# Fitting a Helical Minibinder to a YfiR Family Protein

A surface that mixes aromatic rings, small hydrophobic groups, positive charges and exposed backbone poses a chemical problem: a binder must cover the greasy parts without leaving polar groups buried and unpaired. The target here, a YfiR family protein from Marinobacter, offered such a surface to an 85-residue minibinder. All structures and changes in binding described below were computed, and none was measured.

Target sequence: MRFAHRVHSLAVGRPRAWHSLALLAGLLLSSGGHSETAPIPYDYQLKTVYLFKFTEYIEWPGRPAEALRLCFWEQNPFPEATSAARSAWNGRRKINLFVVSPQDVTNRCDLLYVPEGRDIARDKLAGFAVTGTLMVGEGTGFLESGGMIRFVNVGQAVAFDINLPALRKANLGVSSALLRVARHVEGQ

Starting binder: SDREELLASAFREMVLFEELGDEEGKEAFLEQFEELFDNEEDREKFRKYVEKVLKAYRENPDMDNEEVNELMRKFVRKFLEDIEE

Predicted starting complex, target first:
């Protein structure tokens, strides 16, 4: 049986973004030389789906808005793919996409995503937490800095860890269904 | 082990797709993940254990996070025994 050898090899290299994830998220895979956009990494396809789906499991008390503001910290790494995901989205609330930077003092976010390779200062995270923003990131130490959900790549799978005290401090409700399927929940 | 963590994460991701009601995502992930196995017998066994995991999840809606994670580890151990590594 060679399962362990194959697992190591595949974990390194071969994302396969197939039709269901692309259809659900509205992600586009170039079928040829028609588009100048790079292929979307498989883990980002999963994370895009999860970002949109998380909004069905989080409650923002006192926010009776029909639409949510999903903000990307500094850069949206795959804007065509996330725009396609937004257009295909059929959840309870419409999701509108924004990019925010350290200079933006007036932007309101219902969800803030800090993509891999971006850093956000603790005082900025604290500011978003005070306004009831769900904060999702990827970096080691993100939860310790006051973030709420962190994506973790495990081979070809994408897991997530939850900082439950941080969610509660921001006065955000989180469904037990989301907590159940997290890899780890801090503060249970 | 890395192998056990990967398998547990795969089962957890299938449960996540079940929870999200994303049947197409479930099938796409399963199809891609099955490529890790060298032969069709092990792929069939993996699919069988995925269905066992999903059934257990549906039948136990009151499980907390630790109980779901223990369920994942339990089925990983059983799957690995079944493929006789």
């Amino acid at each position: 049986m060679r399962f362990a050898h194959r697992v190591h090899s595949l974990a390194v290299g071969r994302p396969r973004a197939w039709h269901s994830l692309a259809l659900l998220a509205g992600l586009l895979l170039s079928s040829g030389g028609h588009s100048e956009t790079a292929p979307i990494p498989y883990d980002y396809q999963l994370k895009t789906v999860y970002l949109f789906k998380f909004t069905e499991y989080i409650e923002w008390p006192g926010r009776p808005a029909e639409a949510l503001r999903l903000c990307f910290w500094e850069q949206n790494p795959f804007p065509e793919a996330t725009s396609a995901a937004r257009s295909a989205w059929n959840g309870r609330r419409k999701i509108n996409l924004f990019v925010v930077s350290p200079q933006d003092v007036t932007n309101r976010c219902d969800l803030l995503y800090v993509p891999e390779g971006r850093d956000i200062a603790r005082d900025k995270l604290a500011g978003f937490a005070v306004t009831g923003t769900l904060m999702v990131g990827e970096g080691t130490g993100f939860l310790e800095s006051g973030g709420m959900i962190r994506f973790v790549n495990v081979g070809q799978a994408v897991a997530f860890d939850i900082n439950l005290p941080a969610l509660r401090k921001a006065n955000l409700g989180v469904s037990s269904a989301l907590l159940r399927v997290a890899r780890h929940v801090e503060g249970q | 082990s890395d192998r056990e963590e990967l398998l547990a994460s795969a089962f957890r991701e299938m449960v996540l797709f079940e929870e999200l009601g994303d049947e197409e995502g479930k099938e796409a992930f399963l199809e891609q993940f099955e490529e890790l196995f060298d032969n069709e017998e092990d792929r069939e066994k993996f699919r069988k254990y995925v269905e066992k995991v999903l059934k257990a999840y549906r039948e136990n809606p009151d499980m907390d996070n630790e109980e779901v994670n223990e369920l994942m580890r339990k089925f990983v151990r059983k799957f690995l025994e079944d493929i006789e590594e």

The binder's first helix lay along target Tyr50, Tyr57 and Val181. Its second approached Tyr42 and the target's N-terminal region, while its third and fourth met the stretch around Arg180. Each step was made on, and compared with, the working design, meaning the best so far.

## 1. Asp42 to Glu

In the Asp42 to Glu variant, the binder's predicted hold on the target was unchanged. Asp42, in the third helix, had rested against target Met1. The longer acid found no lasting partner and the binder sat differently, which suggested that the old contact mattered little. The swap was not kept.

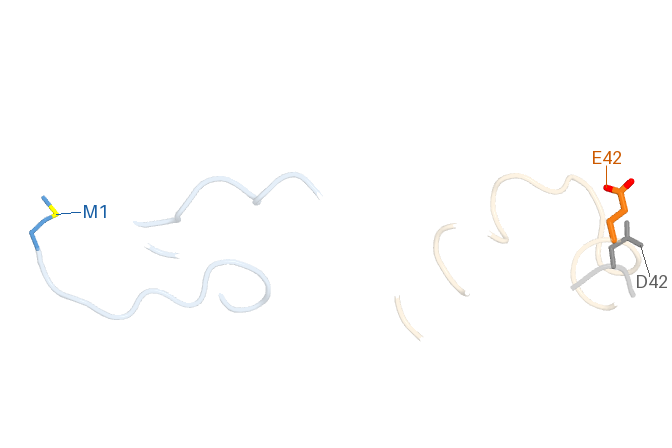
Binder Asp42 to Glu beside target Met1, with the old side chain gray, the new one orange and target residues blue. In every panel, a dashed line is a polar contact in that particular model; the text follows the consensus of the predictions, so the two can differ.

## 2. Arg12 to Phe

Predicted binding after Arg12 to Phe was reduced. This first-helix arginine had lain against target Val181 and Arg183. The ring touched Val181 and Ala182 instead, and binder Asn69 lost its hydrogen bond to the Arg183 backbone. A flexible, polar side chain may suit this edge better than a rigid hydrophobe. Arg12 stayed.

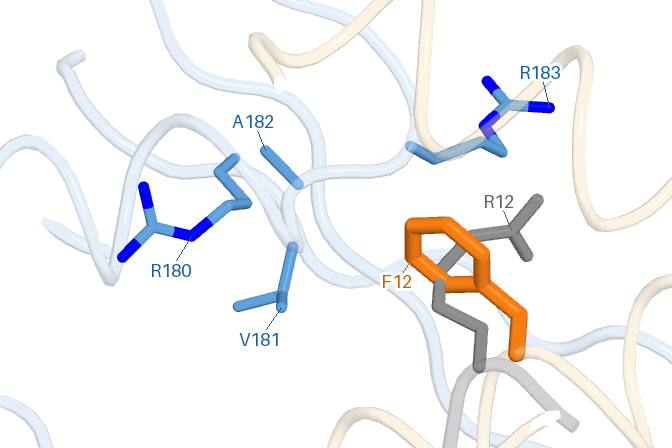
Binder Arg12 to Phe with target residues Arg180 to Arg183.

## 3. Leu20 to Phe

The Leu20 to Phe variant showed improved binding in the prediction. Both side chains, at the end of the first helix, met target Tyr50, Lys53 and Tyr57, and the backbone hydrogen bond to Lys53 survived. A broad ring probably filled the space among the tyrosines and the lysine more completely. Binder Glu19 also gained a hydrogen bond to target Tyr57, while leaving Ala177. Phe20 entered the working design.

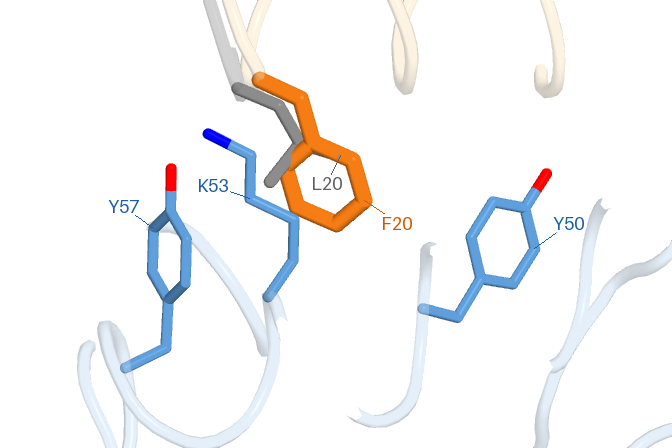
Binder Leu20 to Phe with target Tyr50, Lys53 and Tyr57.

## 4. Glu24 to Leu

With Glu24 to Leu, the modelled hold on the target stayed about the same. In the second helix, glutamate had only grazed target His19, and leucine merely brushed Ala25 and Gly26. The hydrophobe apparently had little to bury itself against, and it was dropped.

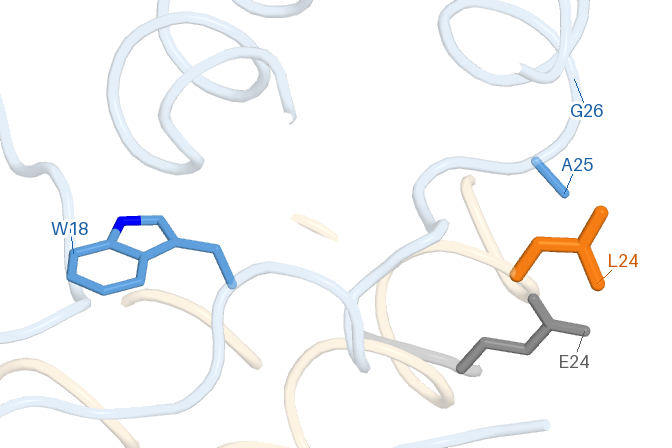
Binder Glu24 to Leu with target Trp18, Ala25 and Gly26.

## 5. Phe33 to Tyr and Glu35 to Asn

Computed binding after Phe33 to Tyr and Glu35 to Asn was unchanged. Both lay in the second helix. Tyr33 settled against target Gln156 and Ala157, whereas Asn35 gave up the salt bridge to target Arg16. The binder moved, and the start of its first helix left target Phe3 and Val7. Gains and losses may have cancelled, and neither swap was kept.

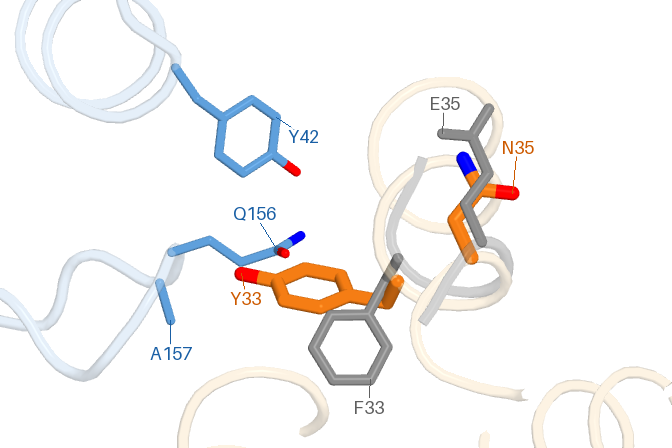
Binder Phe33 to Tyr and Glu35 to Asn with target Tyr42, Gln156 and Ala157, the old binder laid onto the new pose.

## 6. Glu13 to Gln and Gln32 to Arg

The variant combining Glu13 to Gln with Gln32 to Arg showed improved predicted binding. In the first helix, Gln13 preserved glutamate's hydrogen bonds to target Tyr50 and the Val158 backbone, along with its contact with Ala157. A neutral amide can both donate and accept hydrogen bonds, and costs less to bury than a charge.

In the second helix, Gln32 had simply touched target Gln156. Arg32 hydrogen-bonded to it and also leaned against the Tyr42 ring. Either swap could have supplied the gain, and both joined the working design.

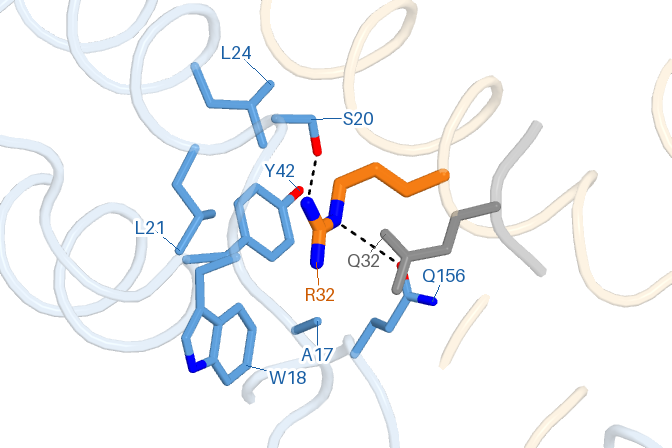
Binder Gln32 to Arg with nearby target residues, including Trp18, Tyr42 and Gln156.

## 7. Leu16 to Val and Asn65 to Ser

With Leu16 to Val and Asn65 to Ser, the expected hold on the target was unchanged. The shorter Val16 still reached target Tyr50 and Val181, but not Phe160. In the fourth helix, Ser65 traded hydrogen bonds to the target's Leu179 and Ala182 backbone for one to Gln188 and a contact with Arg180. New contacts of binder Val15 and Glu19 with Val181 may have compensated. Neither swap was retained.

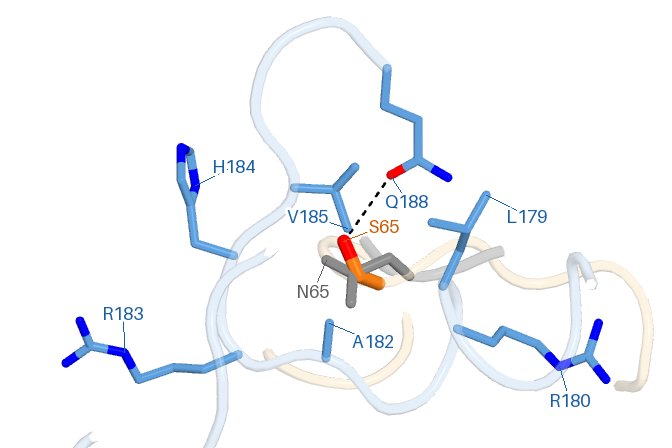
Binder Asn65 to Ser with target Leu179, Arg180, Ala182, Val185 and Gln188.

## 8. Glu24 to Gly

Modelled binding after Glu24 to Gly stayed level. Neither residue had a persistent partner on the target, supporting the view that this position was peripheral. Binder Arg32 lost its hydrogen bond to target Gln156 at no evident cost. Glu24 remained.

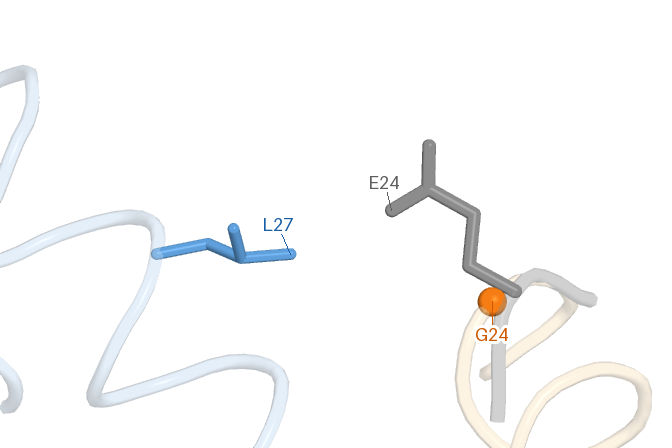
Binder Glu24 to Gly near target Leu27.

## 9. Glu19 to Val

The Glu19 to Val variant showed unchanged predicted binding. This first-helix position lost its side-chain hydrogen bond to target Tyr57, but kept its backbone bond and its contact with that residue as the binder repositioned. The carboxylate therefore seemed dispensable, though valine offered no advantage and was not adopted.

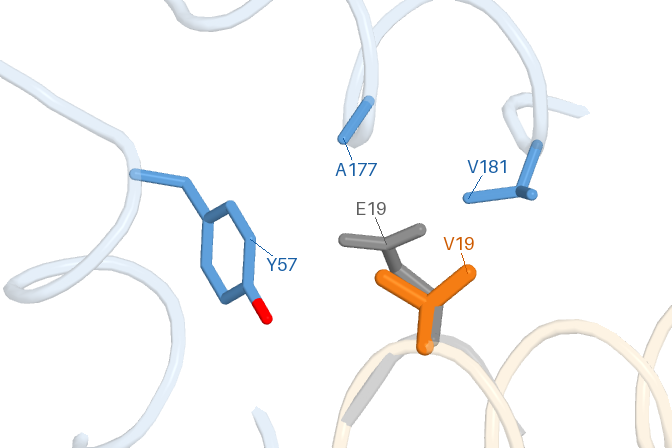
Binder Glu19 to Val with target Tyr57, Ala177 and Val181, the old binder laid onto the new pose.

## 10. Gln13 to Trp and Val68 to Gln

With Gln13 to Trp and Val68 to Gln, the predicted hold on the target was far weaker. Trp13 still hydrogen-bonded to target Tyr50 and Val158, but left Ala157 for Leu46, Val49 and Tyr50. In the fourth helix, Gln68 stayed against target Arg180 and added a bond to the Ala182 backbone.

The binder was displaced, separating its Ser9, Arg12 and Leu16 from target Val154, Arg183 and Phe160, respectively. The bulky indole may have pried the first helix out of place, but neither swap was tested alone. Both were discarded.

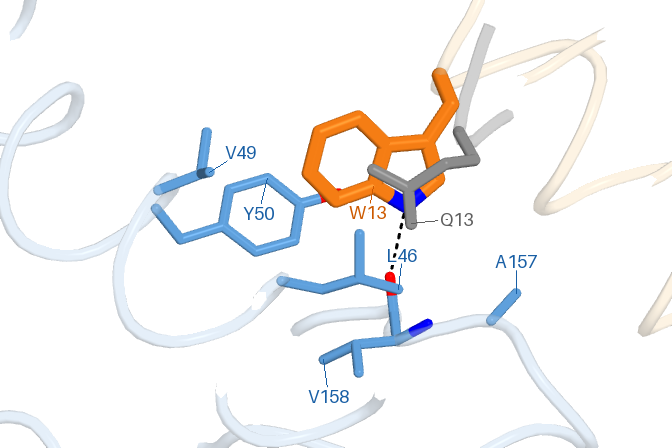
Binder Gln13 to Trp with target Leu46, Val49, Tyr50, Ala157 and Val158.

## 11. Phe37 to Ser

Computed binding after Phe37 to Ser was about the same. The ring, in the loop after the second helix, had touched target Phe3, whereas serine engaged nothing consistently. The binder resettled, losing other contacts with Phe3 and Val7 while its Phe17 and Asp22 met target His8. The target's N-terminal region seemed to allow alternative arrangements. Phe37 stayed.

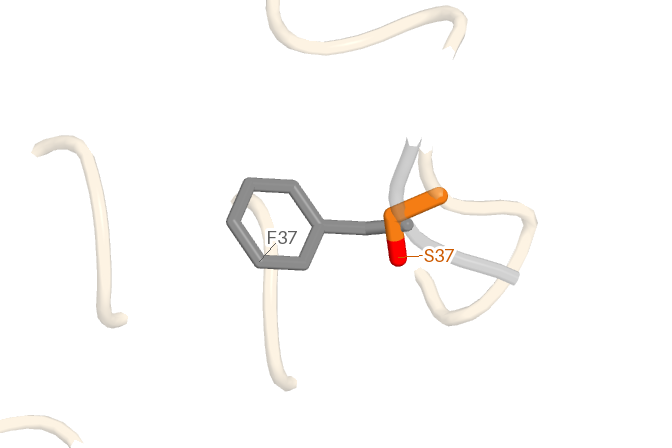
Binder Phe37 to Ser, the old binder laid onto the new pose, with no target residue close enough to draw.

## 12. Tyr57 to Phe

The binder's Tyr57 to Phe variant showed unchanged modelled binding. Removing the hydroxyl from this third-helix residue cost a hydrogen bond to target Arg180, but the ring still covered Arg180 and Val181. The backbone of binder Asn60 and Met63 picked up bonds to Arg180, perhaps replacing the lost one. Tyrosine was retained.

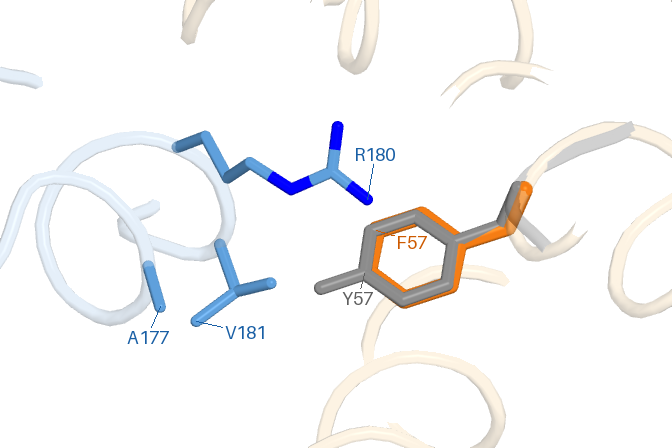
Binder Tyr57 to Phe with target Ala177, Arg180 and Val181.

## 13. Ser1 to Met and Tyr57 to Phe

With Ser1 to Met and Tyr57 to Phe in the binder, the computed hold on the target was unchanged. Met1 gave the previously free terminus a contact with target Val154. Phe57 again covered target Arg180 and Val181, this time bonding to Arg180 through its own backbone. The hydroxyl again looked optional, and neither swap was carried forward.

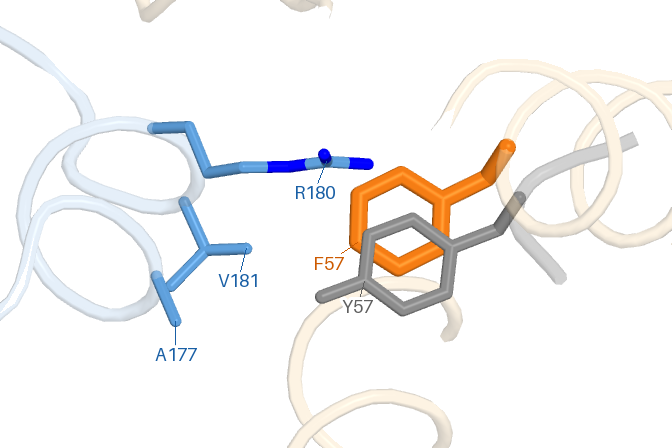
Binder Tyr57 to Phe, from the paired variant, with target Ala177, Arg180 and Val181.

## 14. Asp2 to Trp and Asn65 to Phe

Predicted binding after Asp2 to Trp and Asn65 to Phe stayed level. At the start of the first helix, Trp2 exchanged target Ala11 for Val154. Phe65 gave up asparagine's hydrogen bonds to the target backbone and spread across Arg180, Arg183, His184, Val185 and Gln188. Broader coverage may only have repaid the lost bonds. Both swaps were dropped.

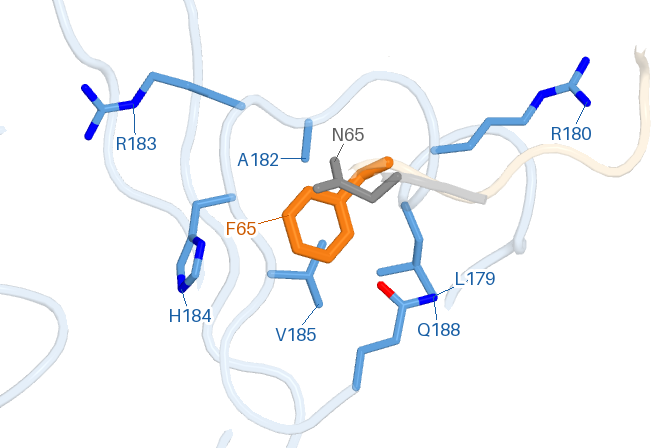
Binder Asn65 to Phe with target Arg180, Arg183, His184, Val185 and Gln188, the old binder laid onto the new pose.

## 15. Ser1 to Met

The Ser1 to Met variant showed unchanged computed binding. Methionine again reached target Val154, while binder Leu6 and Leu36 lost contacts with the target's N-terminal helix. A hydrophobic contact at a presumably mobile chain end appeared to be worth little, and Ser1 stayed.

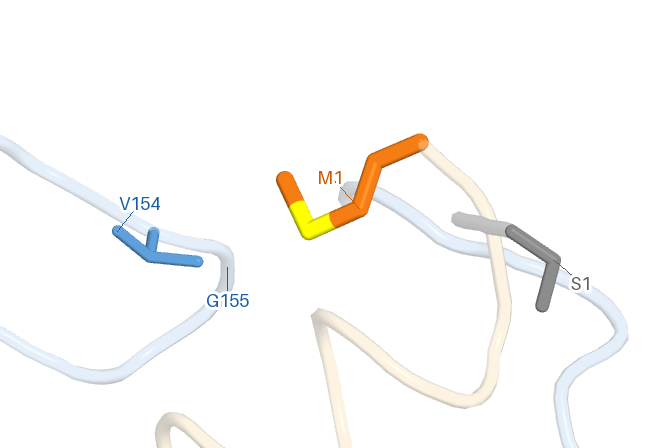
Binder Ser1 to Met with target Val154 and Gly155, the old binder laid onto the new pose.

## 16. Leu16 to Arg

In the Leu16 to Arg variant, the modelled hold on the target was unchanged. Arginine kept leucine's contacts with target Tyr50, Phe160 and Val181, reached Ala159, and hydrogen-bonded to Tyr50 and the Val158 and Val181 backbone. Those bonds may only have offset the cost of stripping water from its charge. Leu16 remained.

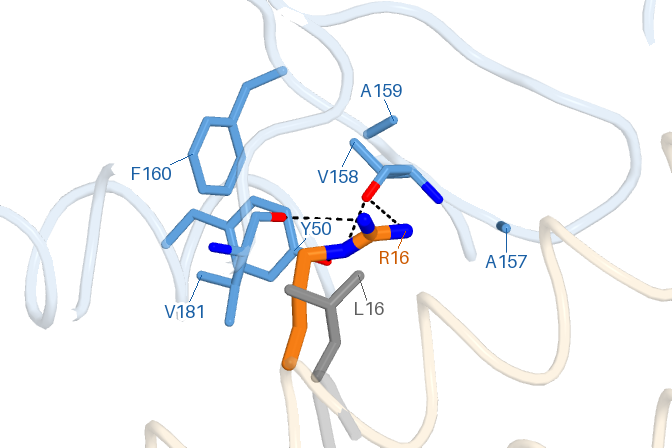
Binder Leu16 to Arg with target Tyr50, Val158, Ala159, Phe160 and Val181.

## 17. Pro61 to Ile

Expected binding after Pro61 to Ile was about the same. This residue, in the loop before the fourth helix, hydrogen-bonded to target Arg180 through its backbone, which isoleucine could do equally well. The swap was not kept.

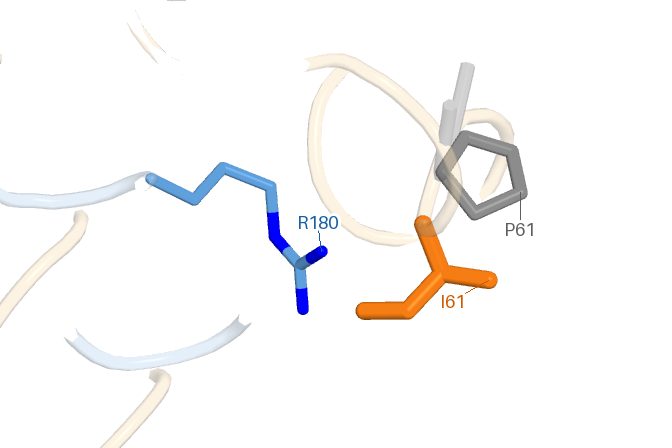
Binder Pro61 to Ile with target Arg180.

## 18. Phe33 to Gln

The Phe33 to Gln variant showed unchanged predicted binding. The ring's contact with target Phe3 gave way to a hydrogen bond to Gln156, but neighbouring binder Arg32 lost its own bond to that residue. One partner seemingly replaced another, and Phe33 stayed.

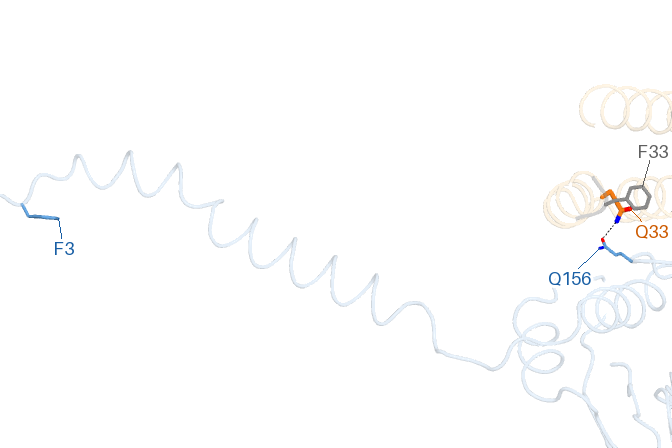
Binder Phe33 to Gln with target Phe3 and Gln156.

## What this target wants from a binder

The best design carried Leu20 to Phe, Glu13 to Gln and Gln32 to Arg. It was predicted to bind far better than the start, with a confidently modelled interface.

Final binder: SDREELLASAFRQMVLFEEFGDEEGKEAFLERFEELFDNEEDREKFRKYVEKVLKAYRENPDMDNEEVNELMRKFVRKFLEDIEE

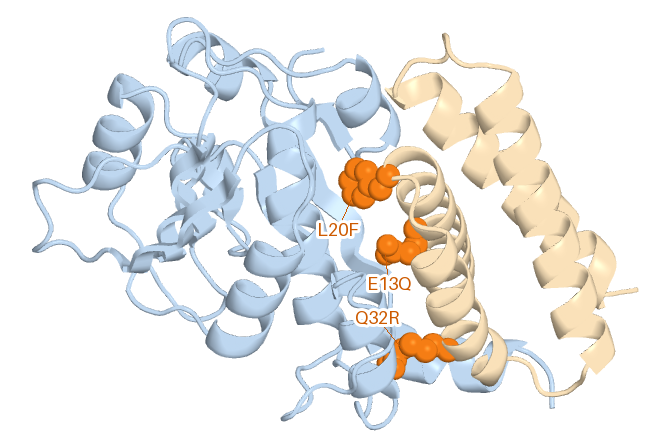
The final complex, with the target pale blue, the binder pale orange and the changed side chains as orange spheres.

The predictions favored an interface centred on the binder's first helix. They preferred an aromatic ring at position 20, among target Tyr50, Lys53 and Tyr57. They also favored, as a pair, a neutral amide at 13 bonding to target Tyr50 and the Val158 backbone, and arginine at 32 beside target Tyr42 and Gln156. Position 16 kept contact with target Tyr50 and Val181 whether leucine, valine or arginine occupied it.

Around target Arg180, the models accepted either tyrosine or phenylalanine at binder position 57, and both polar and aromatic side chains at 65. Binder positions 1 and 24, and contacts with the target's N-terminal region, offered little leverage in the variants tried.

The predictions argued against phenylalanine in place of binder Arg12, and strongly against Trp13 combined with Gln68. Extra contacts alone often brought no predicted gain, so the better guide was a closer chemical match that left the first helix in place.